# Replacements in a minibinder against a DUF4232 protein

The target was a DUF4232 domain-containing protein from Actinomycetes, possibly a single domain of the full protein.

Target sequence: MGDHDVLEATPAELDLTLVWRRGDEGSLVGELLATNRADHAVRVSSKPVLVACGLDGADLGVQTIVTAELRIPGYVVLAPGERAEAGVSWGGWDGPPCSGEFLVGLPGGRVRLTASGPRQPESRGPATNLWSSWFERVD

Starting binder, 79 residues: MDEKEIDEVVRLLMKEPGKPVEFPAENGRKYFFKREPRPDNGIRVIVKDADGKDLDEKDLPEEIKRIYSKIVEDWKKSQ

Predicted complex (target, then binder):
């Protein structure tokens, strides 16, 4: 089976884009889009892990929640140019300001990126936690 | 923990996607499992507590881990 021979994407093999928009009650809801920029198929497994950065570039300390669920297989395969998307959300934050930069943790390493849209949720949001879903193919 | 109870939960989950399956754990709490279809004929199972809230993976009770393991084992045998 060809999927077992497909290697996990390195961070350099993915073009990542994070977009936030306002959700209910001052929260942020968004998407993390991964595009395979390699000339060969890659595998993207597990949920991306988001870390919000403060103005000094360090971890802001926002708690990340990883919701329990079972998926088999726990990955998607992307041919060159194919894309996958993971839903993301951030309910509320009353701590130090976010710079708008995030570290995105993937099995092959972390990527620093600047999100488009609002930098952080309002302080009155429903919860402080950052959350991400599984990557799913959009092509 | 009774292995027959685990086998029955897994059997019910595989039989009818979308139908919640109740699991009364030894700690007196109830959990609800549901299998969601996937386009690739894979398996997706979610678990919620009695209040309908998601469980944090870091705090997953051992009985729930055993149910997930049984599903993985059965899937591997069917390949």
């Amino acid at each position: 089976m060809g999927d077992h021979d497909v290697l996990e994407a390195t961070p350099a093999e993915l073009d990542l884009t994070l977009v936030w928009r306002r959700g209910d009650e001052g929260s942020l809801v968004g998407e993390l889009l991964a595009t395979n920029r390699a000339d060969h198929a890659v595998r993207v497994s597990s949920k991306p892990v988001l870390v919000a950065c403060g103005l000094d570039g360090a971890d802001l300390g926002v708690q990340t929640i990883v919701t329990a669920e079972l998926r088999i297989p726990g990955y998607v395969v992307l041919a060159p140019g194919e894309r996958a998307e993971a839903g993301v959300s951030w309910g509320g934050w009353d701590g130090p300001p976010c710079s708008g930069e995030f570290l995105v943790g993937l099995p092959g390493g972390r990527v620093r990126l600047t999100a488009s849209g609002p930098r952080q949720p309002e302080s009155r949001g429903p919860a402080t936690n950052l959350w991400s879903s599984w990557f799913e193919r959009v092509d | 923990m009774d292995e027959k109870e685990i086998d029955e939960v897994v059997r019910l989950l595989m039989k009818e996607p979308g139908k919640p399956v109740e699991f009364p754990a030894e700690n007196g709490r109830k959990y609800f499992f549901k299998r969601e279809p996937r386009p690739d004929n894979g398996i997706r199972v979610i678990v919620k507590d009695a209040d309908g809230k998601d469980l944090d993976e870091k705090d997953l009770p051992e009985e729930i881990k055993r149910i997930y393991s049984k599903i993985v084992e059965d899937w591997k045998k069917s390949q």

The site centred on target residues I65 to P73, a stretch of strand and loop offering backbone hydrogen bonds, hydrophobic L70 and I72, and charged E69 and R71. Target K47, W131 and E136 lay nearby. All structures and binding effects here came from computation, not experiment.

In the starting model, the binder's third strand paired with the target backbone through I43 and V45, and the following loop did so through L55 and E57. Its second helix laid Y68, I71, V72 and W75 over target L70 and I72. Below, residues belong to the binder unless marked as the target's.

## Round 1

The first variant carried R38K+E57R. Relative to the starting design, its predicted affinity was sharply lowered, and no reliable complex emerged. R38 had hydrogen-bonded to the backbone of target I72 and P73, while E57 had rested against target V66 and A68. Shortening the first side chain or reversing the charge of the second could have been responsible.

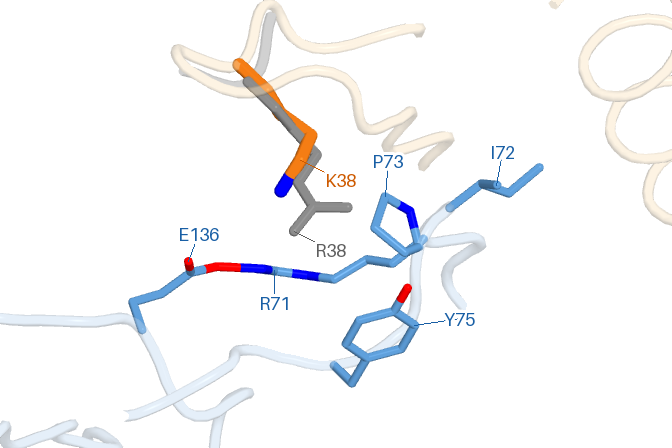
R38K overlaid on the earlier pose, with the old side chain gray, the new one orange, and target R71, I72, P73, Y75 and E136 blue. Only one of the repeated predictions is pictured each time, with dashes for its possible hydrogen bonds; the discussion ignores those that don't recur across predictions.

## Round 2

Here R44E+V45A+V72I greatly lowered predicted binding, leaving the binder's placement uncertain. R44 had formed a salt bridge with target E69, which a glutamate would probably repel. V45 had paired with target L70, and V72 had touched target L70 and I72, so altered packing may also have contributed.

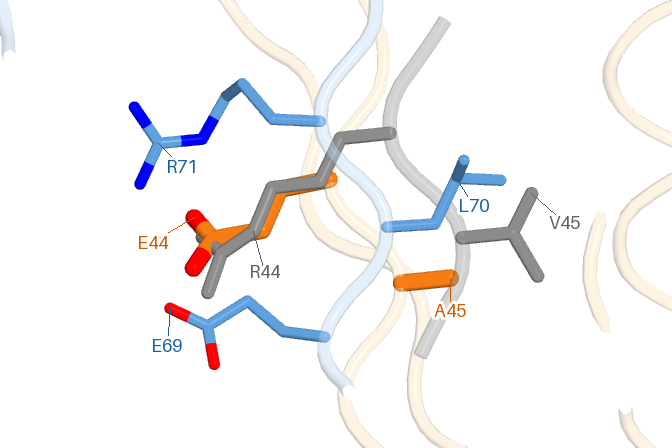
R44E+V45A beside target E69, L70 and R71.

## Round 3

With V45M in place, modelled binding was weaker than for the starting design. Methionine kept the backbone hydrogen bond to target L70 and added side-chain contact with it, so the contacts did not explain the loss. Valine's compact, branched shape may simply suit this strand better.

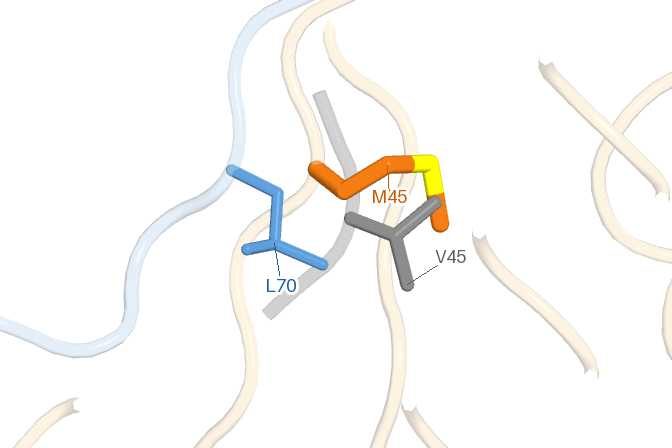
V45M beside target L70.

## Round 4

In the predictions, I43L+K76R appeared to boost binding, and this became the best design so far. Like isoleucine, L43 lay against target I72 and hydrogen-bonded to its backbone. Position 76 made no lasting target contact before or after. Elsewhere, R38 exchanged its hydrogen bond to target P73 for a salt bridge with target E136, and Y68 gained a hydrogen bond to the backbone of target A68. A small resettling of the interface may have helped, but neither replacement could be credited alone.

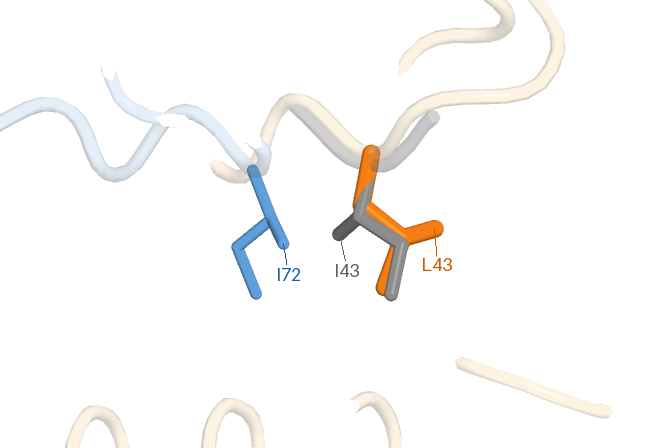
I43L beside target I72, with the old binder overlaid on the new pose.

## Round 5

R44I+D54F+Y68I rendered the binder far less potent in the model, with no dependable bound arrangement. The replacements removed the groups behind R44's salt bridge with target E69 and Y68's hydrogen bond to target A68. D54 had touched target W131, and offering an aromatic partner there evidently did not compensate.

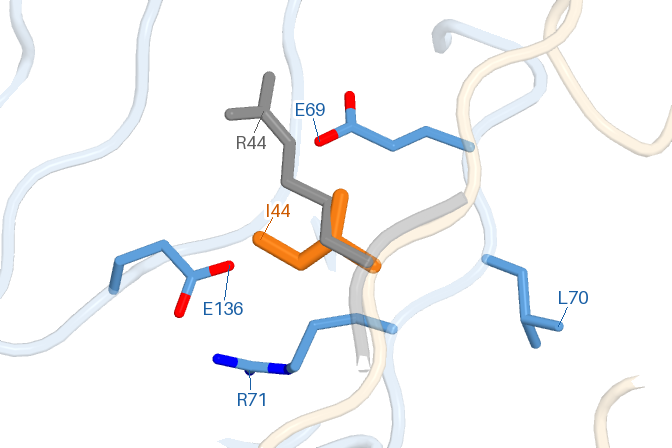
R44I overlaid on the earlier pose, near target E69, L70, R71 and E136.

## Round 6

R44H+L60F+Y68V seemed to diminish predicted affinity severely, and the binder could not be placed with confidence. Histidine, shorter and mostly neutral, was probably a poor substitute for arginine opposite target E69. Valine lacked tyrosine's reach toward target A68 and L70, while phenylalanine added bulk where L60 had met target A68.

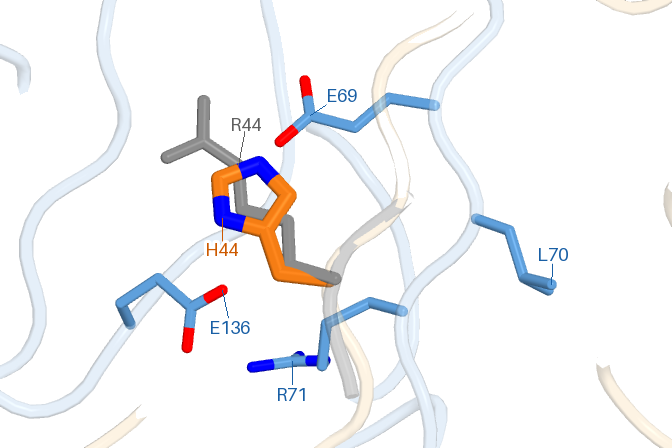
R44H overlaid on the earlier pose, near target E69, L70, R71 and E136.

## Round 7

Next came I46K+D56P+E57D. Relative to the best design so far, predicted affinity was raised, and all three replacements were carried forward. K46 kept isoleucine's contact with target E69 while bringing a complementary charge, though no salt bridge appeared between them. Position 56 moved from target I65 to target W131, and proline may also have stiffened the loop. D57 preserved the salt bridge to target K47 and the backbone bond to target V66. Meanwhile R44 gained a salt bridge with target E136, and D54 left target W131.

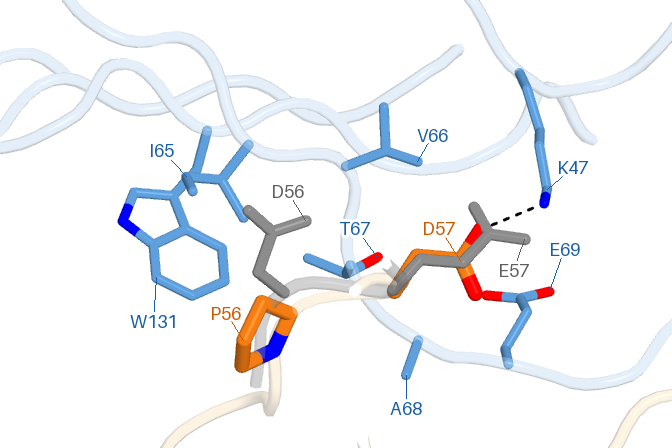
D56P+E57D among target K47, I65, V66, A68 and W131.

## Round 8

Here R44Q+V45A+L55F lowered computed binding. Glutamine still reached target E69 and E136, but with hydrogen bonds in place of salt bridges, plausibly a weaker match for this acidic pair. A45 and F55 kept their backbone bonds. I71 lost contact with target L70, another possible cost.

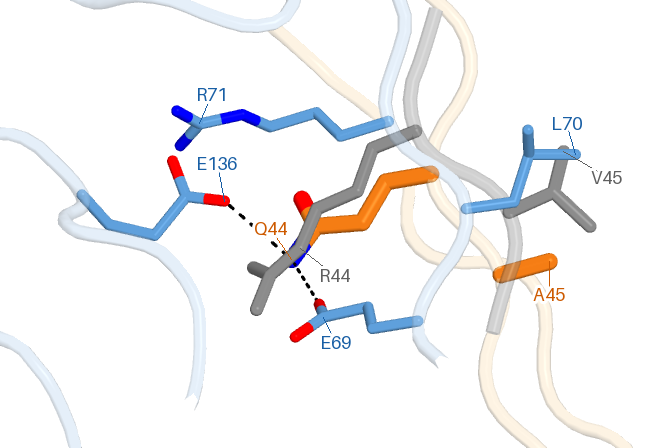
R44Q+V45A near target E69, L70, R71 and E136.

## Round 9

With P56D+Y68L in place, predicted binding was much weaker than for the best design so far. Position 56 shifted from target W131 back to target I65. L68 still touched target L70 but no longer reached target E69, and D57 lost its packing against target V66. A looser loop and the missing aromatic ring were both plausible causes.

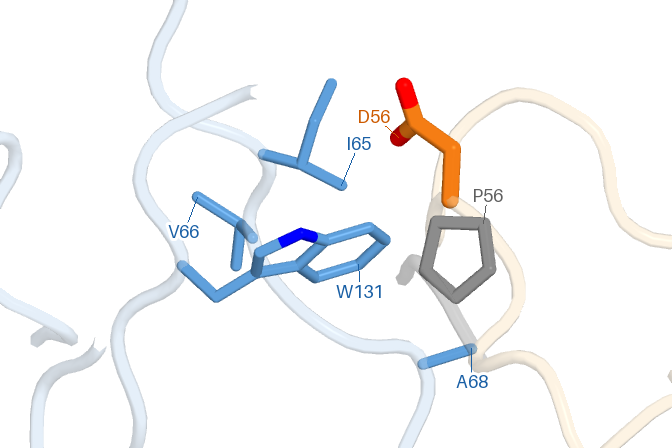
P56D near target I65, V66, A68 and W131.

## Round 10

As modelled, D40Q+L43Y+L60E appeared to compromise binding. D40 had only grazed target P73, whereas Q40 leaned on target R137, and Y43 retained leucine's contacts with target I72. However, E60 put a charge against the methyl group of target A68, and R44 lost its salt bridges to target E69 and E136. These costs may have outweighed the new contacts.

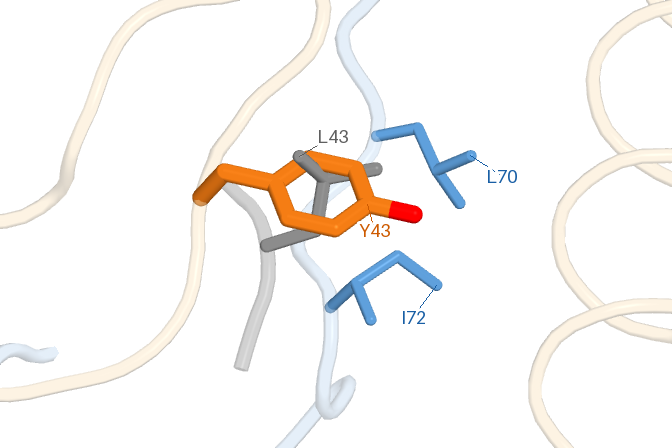
L43Y beside target L70 and I72.

## Round 11

L43Q+V45D+D57F left the binder with far lower predicted potency. The backbone hydrogen bonds survived at each position, but Q43 stopped packing against target I72, and F57 could not form the salt bridge with target K47. D45 placed a charged, poor strand-forming residue next to target L70. Backbone pairing alone was apparently insufficient.

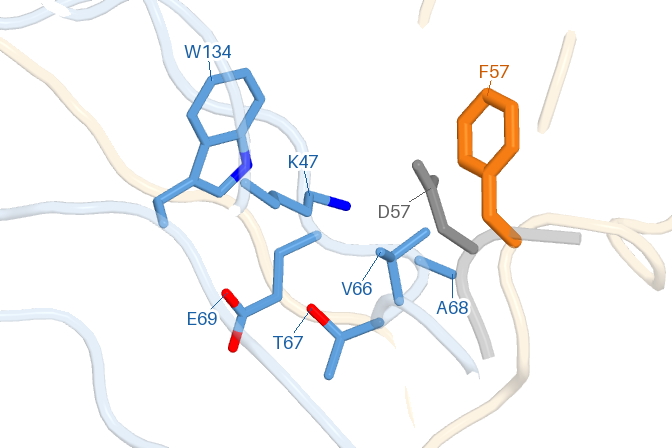
D57F near target K47, V66, A68 and W134.

## Round 12

L60F+Y68H+W75D seemed to diminish computed affinity greatly, and no convincing complex was found. The original side chains had covered target A68, E69, L70 and I72. Histidine and aspartate made that cover much more polar, which probably suited the target's hydrophobic residues poorly.

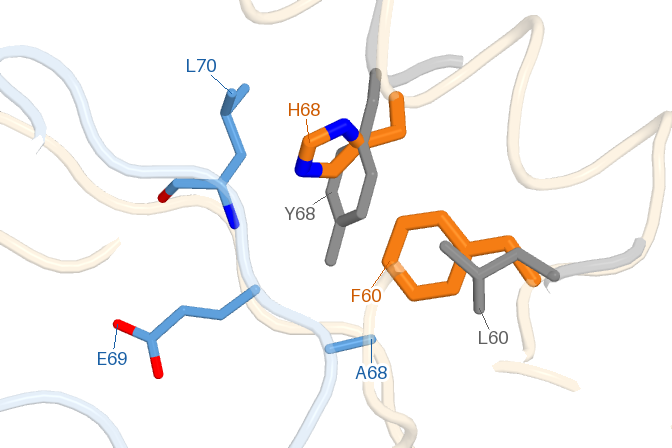
L60F+Y68H overlaid on the earlier pose, beside target A68, E69 and L70.

## Round 13

This variant combined L55I+D57E+V72A. Relative to the best design so far, its expected affinity was lowered. I55 kept the backbone bond to target A68, and E57 kept the salt bridge to target K47. The clearest loss was at position 72, where alanine still touched target L70 but fell short of target I72, suggesting that valine's size was useful.

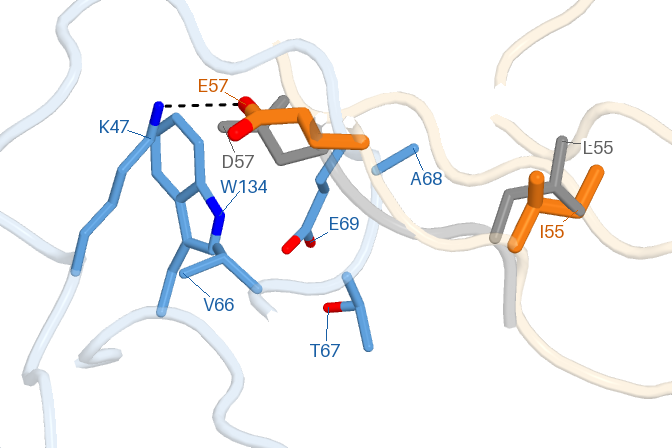
L55I+D57E near target K47, V66, T67 and A68.

## Round 14

Here L43I+D57E kept predicted binding about steady, and the pair was not adopted. Both replacements restored starting residues and preserved the main contacts, I43 with target I72 and E57 with target K47 and V66. Unless opposing effects cancelled, these positions tolerated either of the closely related side chains.

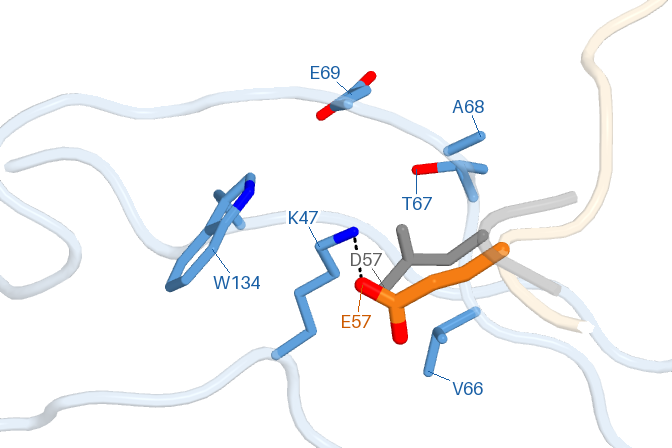
D57E near target K47, V66, T67 and A68.

## Round 15

With K46T+P56D+D57E in place, modelled binding was weaker than for the best design so far. The shorter, neutral T46 scarcely reached target E69, and position 56 again traded target W131 for target I65. E57 kept aspartate's contacts and had been tolerated in round 14, so the loss more likely arose at position 46 or 56.

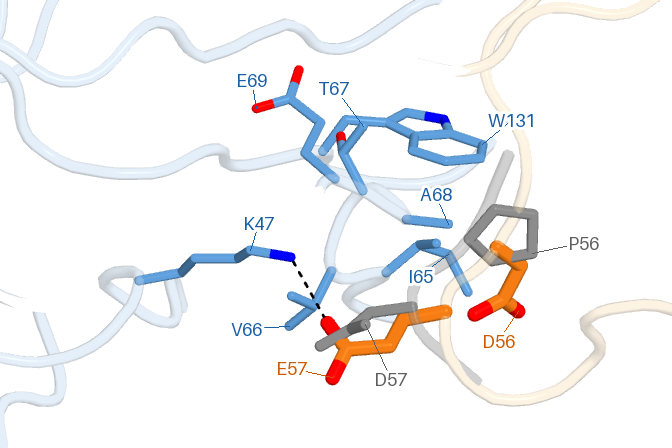
P56D+D57E among target K47, I65, V66, A68 and W131.

## Round 16

By the calculation, R44F+D57N appeared to compromise binding. F44 lay against target E69 and R71 but gave up arginine's salt bridges to target E69 and E136. N57 retained its backbone bond and packing but lost the salt bridge to target K47. Both positions still touched the target, which pointed to charge pairing as the missing ingredient.

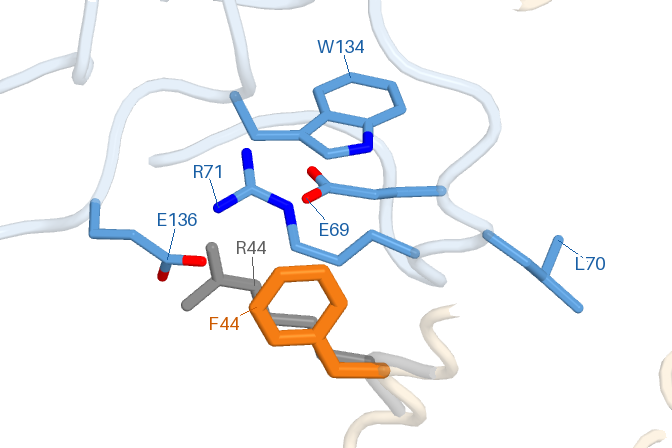
R44F near target E69, R71, W134 and E136.

## Round 17

G42V rendered the binder more potent in the prediction, and it was carried forward. Glycine had only brushed target I72 and P73, whereas valine packed against target R71, and D54 regained contact with target W131. The new side chain probably made use of the nonpolar part of the arginine, and may also have steadied the loop entering the third strand.

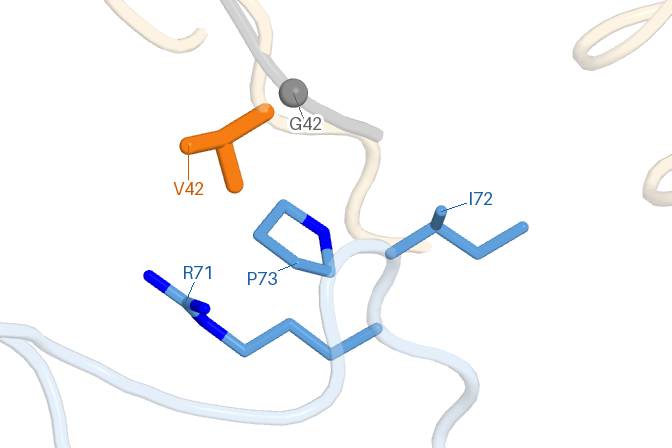
G42V beside target R71, I72 and P73.

## Round 18

L55Q seemed to diminish predicted affinity drastically, leaving no trustworthy binding mode. L55's listed interaction with the target was a backbone hydrogen bond to A68 of the target, which glutamine could also make, so the contacts offered no explanation. Leucine may have held the loop in shape through hydrophobic packing within the binder.

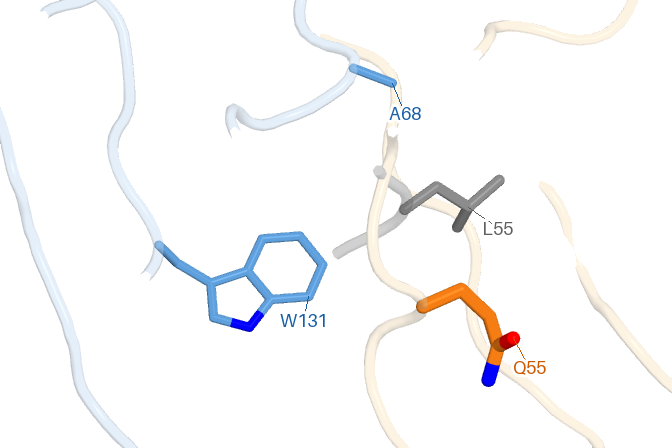
L55Q overlaid on the earlier pose, near target A68 and W131.

## Round 19

The replacement here was W75L. Relative to the best design so far, predicted affinity was greatly lowered, and the model no longer settled on a credible complex. W75 had rested on target I72. Since leucine is also hydrophobic, the size and flat shape of tryptophan probably mattered, either for covering the target or for supporting the binder's fold.

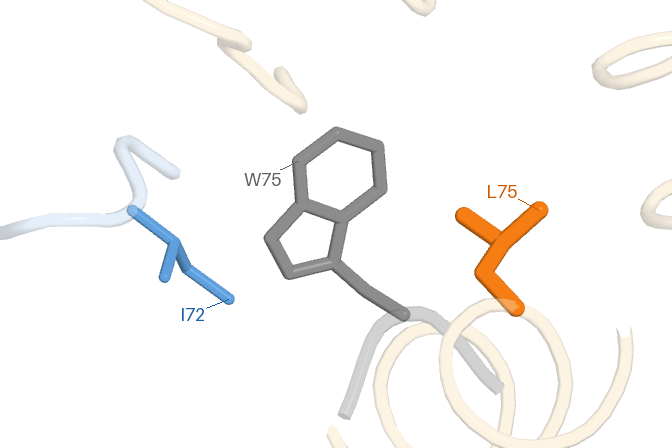
W75L overlaid on the earlier pose, beside target I72.

## The resulting design and what the target favors

The best design overall came from round 17. It carried G42V+I43L+I46K+D56P+E57D+K76R and was predicted to bind far better than the start, with a confidently modelled interface.

Final sequence: MDEKEIDEVVRLLMKEPGKPVEFPAENGRKYFFKREPRPDNVLRVKVKDADGKDLPDKDLPEEIKRIYSKIVEDWRKSQ

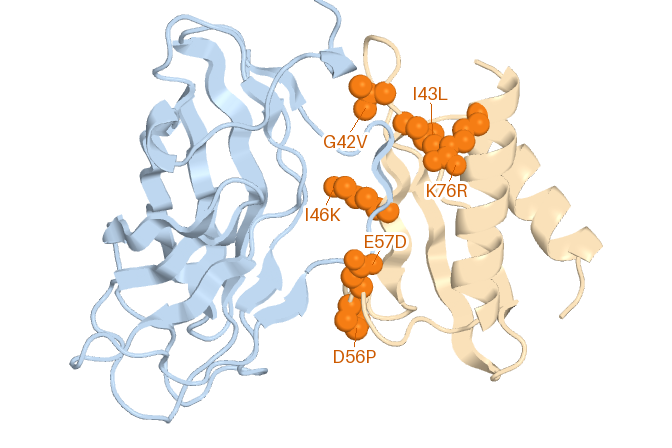
The whole final complex, with the target pale blue, the binder pale orange, and side chains that differ from the start as orange spheres.

The predictions favored a binder that followed the target backbone, with positions 43, 45, 55 and 57 hydrogen-bonded to target I72, L70, A68 and V66, respectively. Side chains mattered at these positions too: leucine or isoleucine was favored at 43, valine at 45, leucine at 55, and either acidic residue at 57, opposite target K47.

They also favored a hydrophobic cover, with Y68, I71, V72 and W75 over target L70 and I72, L60 on target A68, and V42 against target R71. Arginine at 44 suited the acidic target E69 and E136. Lysine at 46 and proline at 56 belonged to the preferred combination, although neither was tested alone and P56 made no steady target contact in the final model.

The clearest things to avoid, each predicted to weaken binding on its own, were methionine at 45, glutamine at 55 and leucine at 75. Combined replacements also argued, less directly, against removing the charge at 44 or 57, replacing Y68, shrinking V72, or putting acidic side chains into the hydrophobic cover.